The target is the heterocyst frequency control protein PatD from Leptolyngbyaceae.

Target sequence: MENAQANQPLTPELIRHLLANAAHFTAFEAEPTPLMSTYRRLMEIYCVIKAGGIEAQREVAHRLEATERAALLAEIQTLAAQPSMESRVRALQQEIWELEQSVASRLNYLDTIDVQEAAIVQRCLPEIDAYFKALGPAR

Starting nanobody, numbered sequentially along the chain: EVQLQASGGGLVQAGGSLRLSCAASRSISGAFSMGWYRQAPGKQRELVASIFFGGITFYPDSVKGRFAISRDNAENTVYLQMNSLKPEDTAVYYCNTETFDGKDFWGQGTQVTVSS

This is the structural model for those sequences.
């Protein structure tokens, strides 16, 4: 059953409401309420913005894939001439496939972010930053 | 597929500190989030710390100011620093990672026992 509240667009008023009630939203249950799901979406967009934004995160995803694939391929090349290592080589090839799927999932996730909501969250950053600074322990 | 190994639990006196480690079998740089949960006997598993991609951390009120999560991507390891421990922190502690497509992977638990 789809939840209409989970699809409610983020507005500055809704963001303030979510932050004011955030203690209600810290318990992660198997069946989240509509407001808990909306709070999760706010948090996810906030994390993307703090990580440099959607386009920077696409670049990170591609760089991660290139770097990690190269390391796995280099290990395979070291082992490829050793018949006793065939099982290890297959495991490394499986890791490359899993890496590629993980990166594809990350890029697809970034494609789902509503850029208008991200712009609203960007404008609300002072309030959101202040909230998280008050919650977290010193780093 | 990621395999997680939690360690660092043990017996500690109230007021003491422990540092838990969670070693991942492969890179954690691509994870959506990493987290620590705990479960005391007869209670539901509860979140005690999360670290999201980009470095944002999240703590419930029960541990705020006492626990700190961090990660070392080069070592594929996530840490939980636990300070000012109380008997009510006694639980099995589990680490978790979440992927961008919503899959969760869990480590085996490590026991933390805080004596008065």

Every structure and binding outcome here is a computational prediction rather than a measurement.

## Round 1: Three mutations in CDR2

The binder changes F to D at position 53, I to V at position 56 and T to H at position 57. The predicted verdict on binding: much worse.

Originally, F53 rests against the target's C47, V48 and Q57, and I56 against its Y46, C47 and K50, while T57 only grazes its F132. The variant cannot be placed reliably, so its contacts are unknown. Adding charge and trimming a side chain probably weakens this largely nonpolar patch.

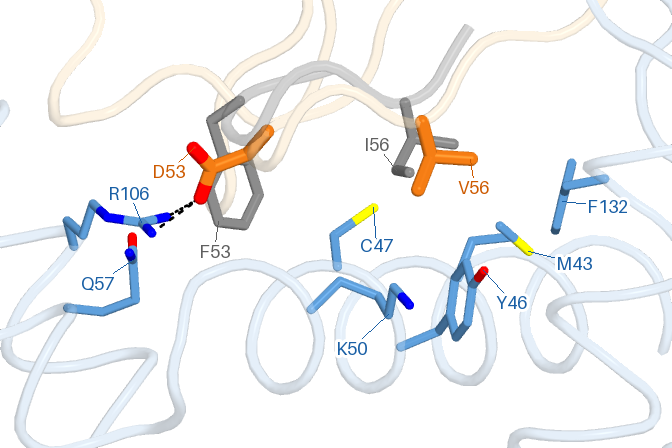
I to V at position 56 and F to D at position 53 near target Y46, C47 and Q57, with old side chains gray, new ones orange and target residues blue. These views use one predicted model apiece and draw its polar contacts as dashes; the description keeps to bonds found in a majority of the models.

## Round 2: Positions 32, 100 and 101

With F to I at position 32, F to R at position 100 and D to N at position 101, predicted affinity falls sharply.

In the starting binder, F32 touches target E44 and Y109, F100 touches target R106 and Y109, and D101 meets target S105. Again no dependable pose emerges. An arginine facing the target's R106 could be repelled, though the blame cannot be assigned to one mutation.

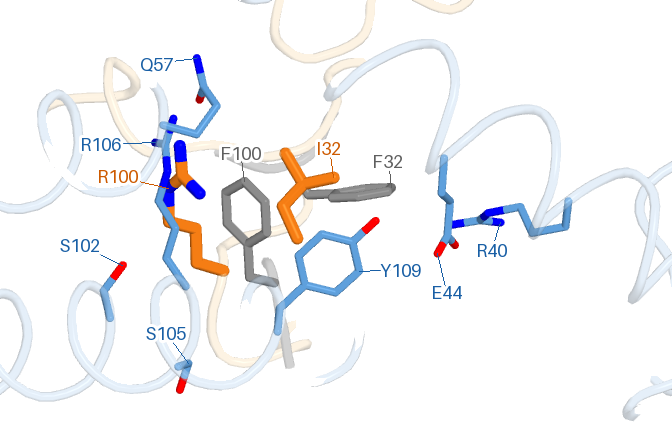
F to R at position 100 and F to I at position 32, overlaid on the earlier pose near target E44, R106 and Y109.

## Round 3: Tryptophan at position 100

F to W at position 100 is a predicted gain for binding.

Tryptophan keeps the contacts with target R106 and Y109 and extends to S105. Its broader ring seems to cover this stretch of helix better, even though the binder's D101 loosens from target S105 and its F58 leaves target T26. This variant becomes the running best.

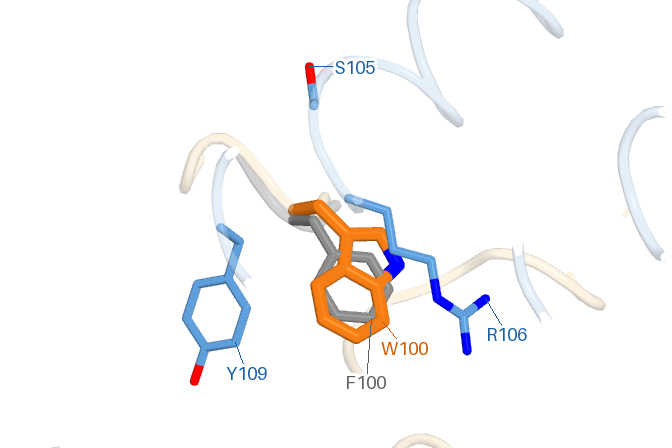
F to W at position 100 beside target S105, R106 and Y109.

## Round 4: Positions 29, 52 and 56

Changing S to L at position 29, F to W at position 52 and I to F at position 56 helps modelled binding.

L29 settles against target L64 and E68, which serine only brushed. W52 spans target R40, M43, E44 and C47, where phenylalanine reached just C47. F56 holds target C47 and K50 but gives up Y46. Burying more surface probably explains the shared gain, and all three mutations enter the running best.

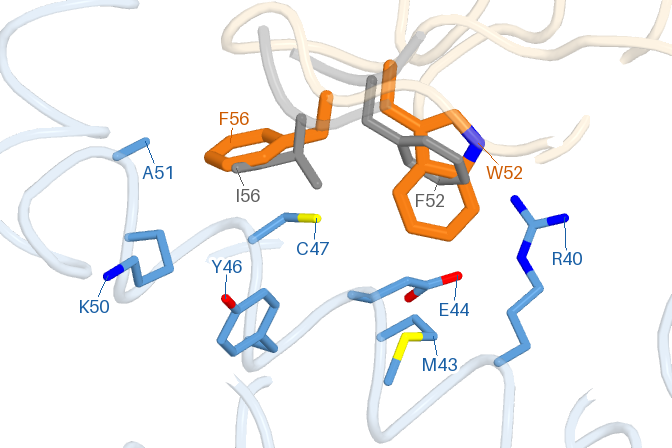
I to F at position 56 and F to W at position 52 with target R40, M43, E44, C47 and K50.

## Round 5: Positions 27, 30 and 101

Combining S to M at position 27, G to Q at position 30 and D to S at position 101 is predicted to strongly disfavor binding.

Methionine trades serine's hydrogen bond to target E68 for contact with target E98. Q30 gains a hydrogen bond to target S102, and position 101 stays peripheral. The binder shifts, and its losses include the salt bridge from R26 to target E98 and the contact of L29 with target L64.

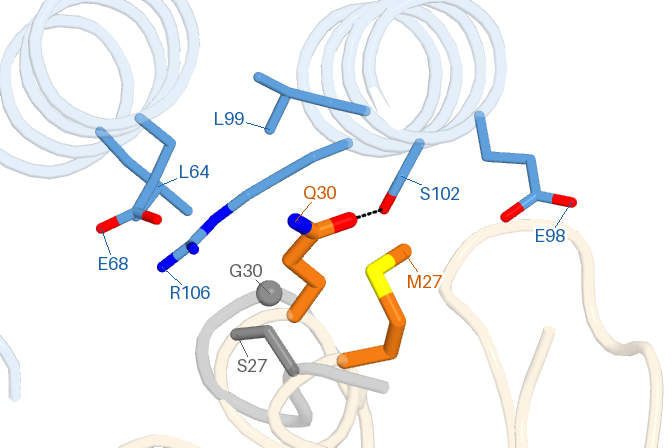
G to Q at position 30 and S to M at position 27 near target E68, E98 and S102.

## Round 6: Methionine at position 27

For S to M at position 27 alone, the computed verdict is much weaker binding.

Methionine has no hydroxyl to replace serine's hydrogen bond to target E68, and the variant finds no convincing placement. This mutation could therefore account for the previous round's loss by itself.

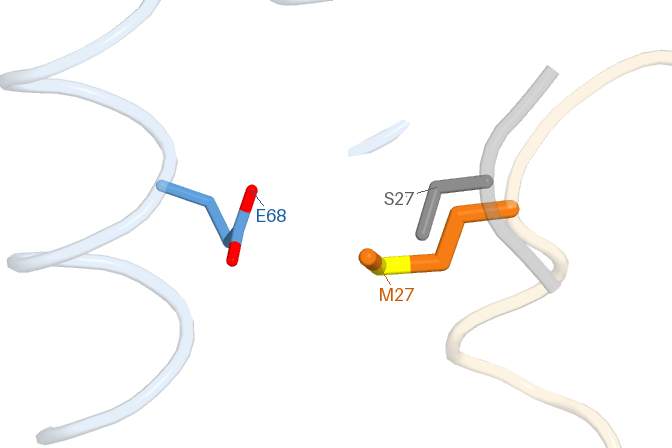
S to M at position 27 beside target E68.

## Round 7: Lysine at position 27

With S to K at position 27, expected affinity drops steeply.

Lysine looks like a natural partner for target E68, yet it makes no lasting contact. The binder moves, pulling L29, W52 and F53 off target L64, R40 and C47 respectively, despite gaining some contacts elsewhere. Serine's short reach may matter more here than an opposite charge.

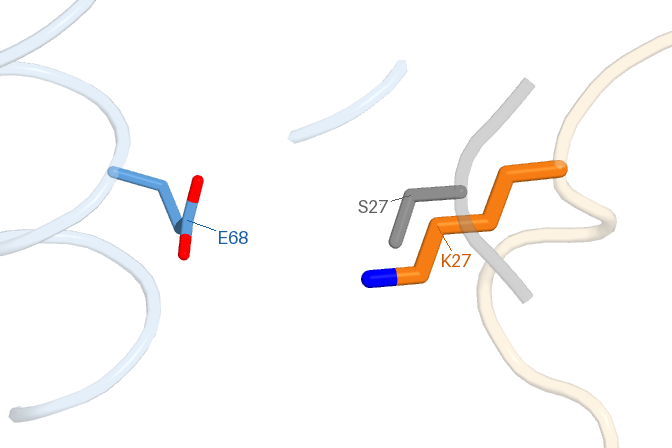
S to K at position 27 beside target E68.

## Round 8: Positions 29, 56 and 58

Together, L to M at position 29, F to Y at position 56 and F to M at position 58 are a large predicted loss for binding.

M29 keeps target L64, loses E68 and adds a backbone hydrogen bond to R106. Y56 adds target Y46, while M58 touches target M43 instead of C47 and F132. The pose shifts and W52 loses target R40. Removing the ring at position 58 may contribute, but its effect is not isolated.

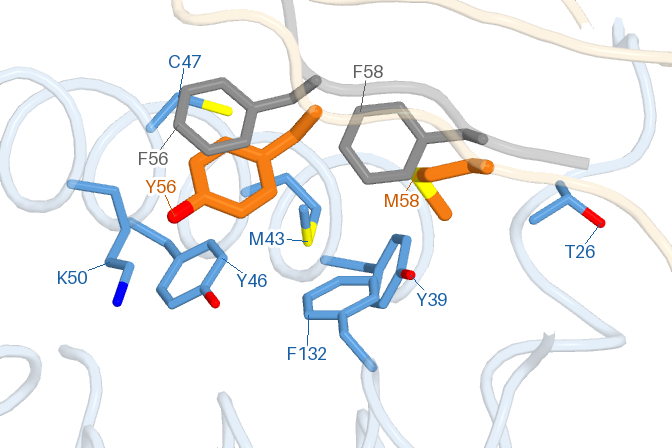
F to Y at position 56 and F to M at position 58 near target M43, Y46, C47 and F132.

## Round 9: Three aromatic mutations

Changing F to W at position 32, Y to F at position 59 and D to Y at position 101 badly hurts predicted binding.

In the running best, F32 meets target E44, Y59 meets target A138 and D101 skims target S105. The larger rings at positions 32 and 101 might crowd the interface, but without a trustworthy pose the cause stays open.

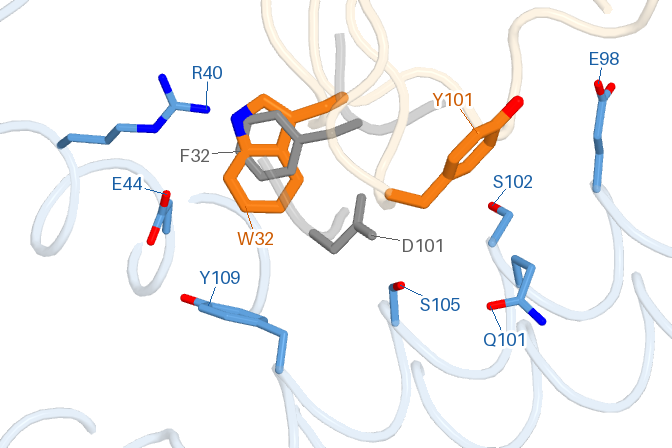
F to W at position 32 and D to Y at position 101 near target E44, S105 and Y109.

## Round 10: Tyrosine at position 56

On its own, F to Y at position 56 strongly disfavors modelled binding.

Phenylalanine lies against target C47 and K50, whereas tyrosine only grazes target Y46 and C47. The binder's S27 also loses its hydrogen bond to target E68, and W52 leaves target R40. The added hydroxyl appears to disturb how the binder sits, which would also fit round 8.

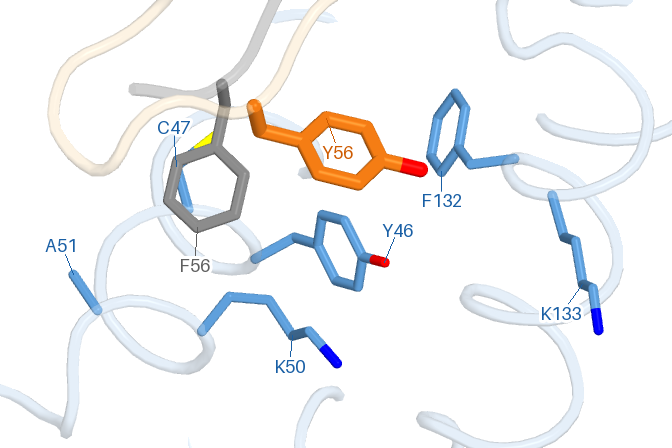
F to Y at position 56 with target Y46, C47 and K50.

## Round 11: Positions 30, 32 and 101

The mutations are G to Q at position 30, F to K at position 32 and D to S at position 101. The predicted verdict on binding: improved.

Where glycine hardly reached the target, Q30 hydrogen bonds to its E68 and leans on its L99. K32 keeps phenylalanine's contact with target E44 and adds a salt bridge to it. S101, like the aspartate before it, only skims target S105. The framework also engages a target loop: binder Q44 touches A27, while binder R45 and L47 form backbone hydrogen bonds with F28 and T26 respectively.

The new polar pairings plausibly drive the gain, though no mutation earns sole credit. All three join the running best. Two also appeared in round 5, further implicating methionine in that loss.

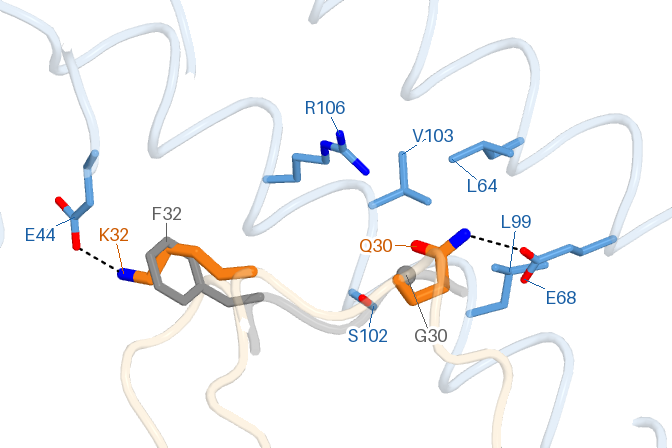
G to Q at position 30 and F to K at position 32 with target E44, E68 and L99.

## Round 12: Positions 27, 29 and 57

Under S to D at position 27, L to D at position 29 and T to V at position 57, computed affinity moves downward.

D27 puts a negative charge beside target E68, where serine offered a hydrogen bond. D29 gives up leucine's contact with target L64, and the binder's Q30 slips off target L99. Position 57 remains marginal. Repulsion and lost nonpolar contact are the likely costs.

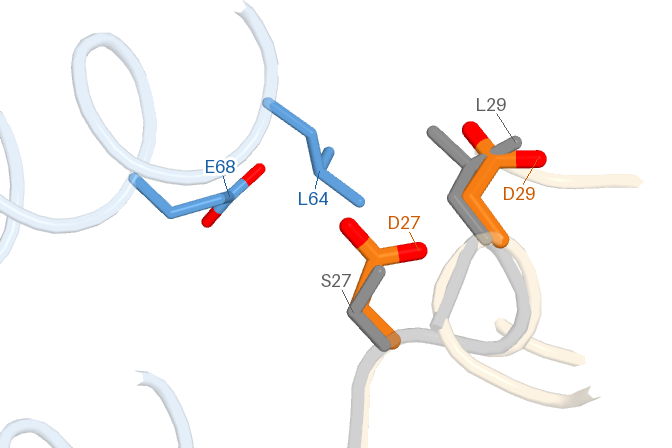
L to D at position 29 and S to D at position 27 near target L64 and E68.

## Round 13: Positions 58, 98 and 100

F to I at position 58, E to T at position 98 and W to Y at position 100 amount to a heavy loss for predicted binding.

F58 nestles among target M43, Y46, C47 and F132, and the binder's E98 forms a salt bridge with target R40. Neither replacement keeps a stable contact. Y100 retains target R106 and Y109 but loses S105. Weakening several anchors at once probably explains the size of the drop.

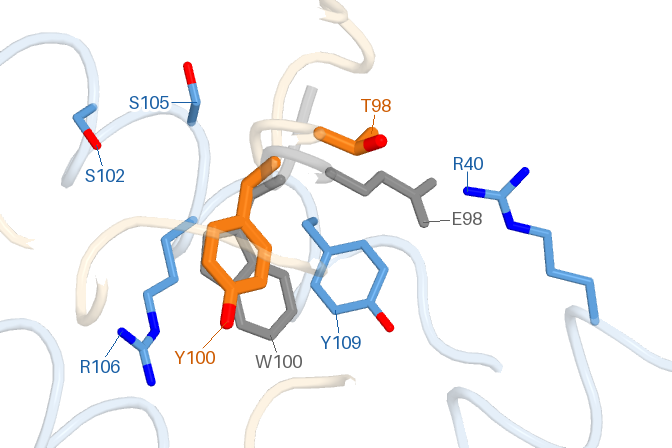
W to Y at position 100 and E to T at position 98 near target R40, S105, R106 and Y109.

## Round 14: Lysine at position 98

Changing E to K at position 98 hurts expected binding.

The binder's glutamate pairs with target R40 but also sits near the like-charged target E44. Lysine engages neither, and the binder's Q44 and F58 lose target A27 and Y46 respectively. The salt bridge seems to be worth the nearby repulsion.

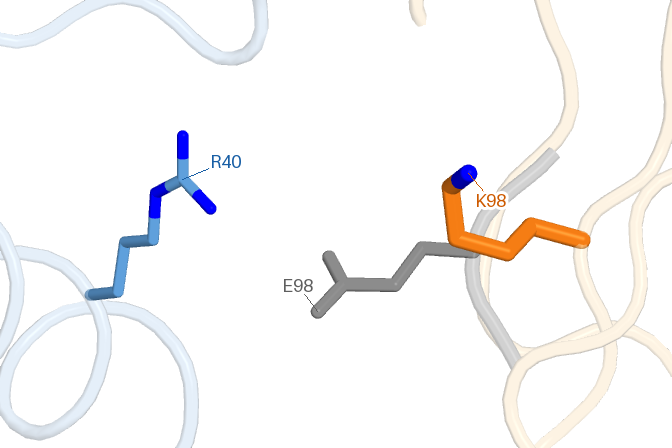
E to K at position 98 beside target R40.

## Round 15: Positions 52, 58 and 59

Combining W to F at position 52, F to A at position 58 and Y to D at position 59 is predicted to greatly disfavor binding.

F52 retreats from tryptophan's broad footprint to target C47 alone, and A58 scarcely reaches target F132. D59 loses tyrosine's hold on target G136 and P137. The smaller side chains presumably leave too much of this surface uncovered.

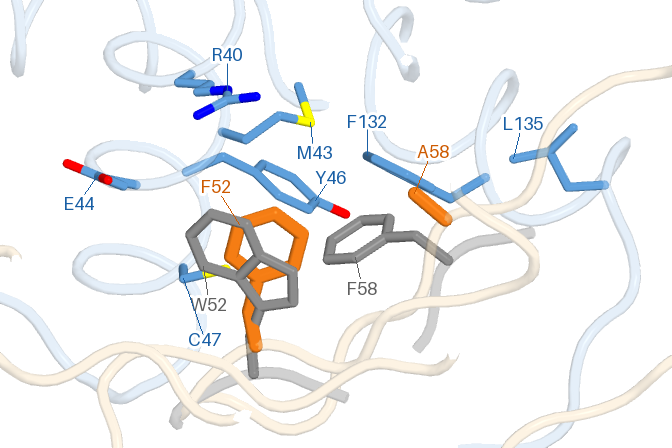
W to F at position 52 and F to A at position 58 with target R40, M43, C47 and F132.

## The overall best design

The round 11 design, carrying the mutations from rounds 3, 4 and 11, is the overall best. It is predicted to bind far better than the starting nanobody, and its interface is modelled with confidence.

Final sequence: EVQLQASGGGLVQAGGSLRLSCAASRSILQAKSMGWYRQAPGKQRELVASIWFGGFTFYPDSVKGRFAISRDNAENTVYLQMNSLKPEDTAVYYCNTETWSGKDFWGQGTQVTVSS

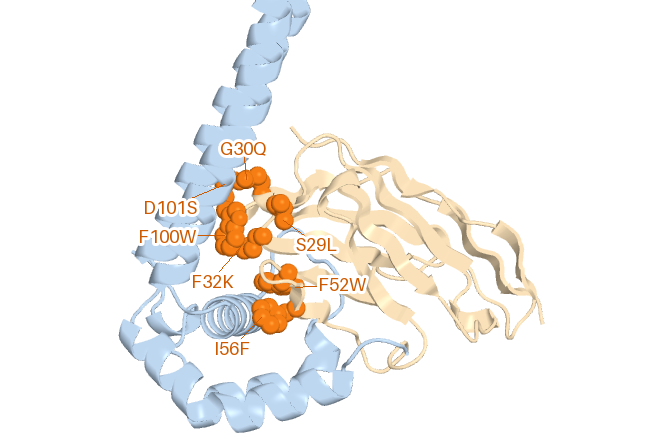
The final complex, with the target pale blue, the binder pale orange and side chains that differ from the start as orange spheres.

## What PatD wants from a binder

The predictions favor aromatic rings around the target's M43, Y46 and C47, supplied by the binder's W52, F53, F56 and F58. They also favor tryptophan at position 100 across target S105, R106 and Y109, and leucine at position 29 against target L64. The binder's Y59 and framework hold the target's loops.

Among polar contacts, the preferred design offers target E68 neutral hydrogen-bond donors, a small serine at position 27 and a glutamine at position 30. Its charges are matched too, with binder R26, K32 and E98 pairing with target E98, E44 and R40 respectively.

The predictions argue against long or acidic side chains at position 27, tyrosine at position 56 and a reversed charge at position 98. They also discourage shrinking the CDR2 rings or putting aspartate on nonpolar patches, although that evidence comes only from grouped mutations.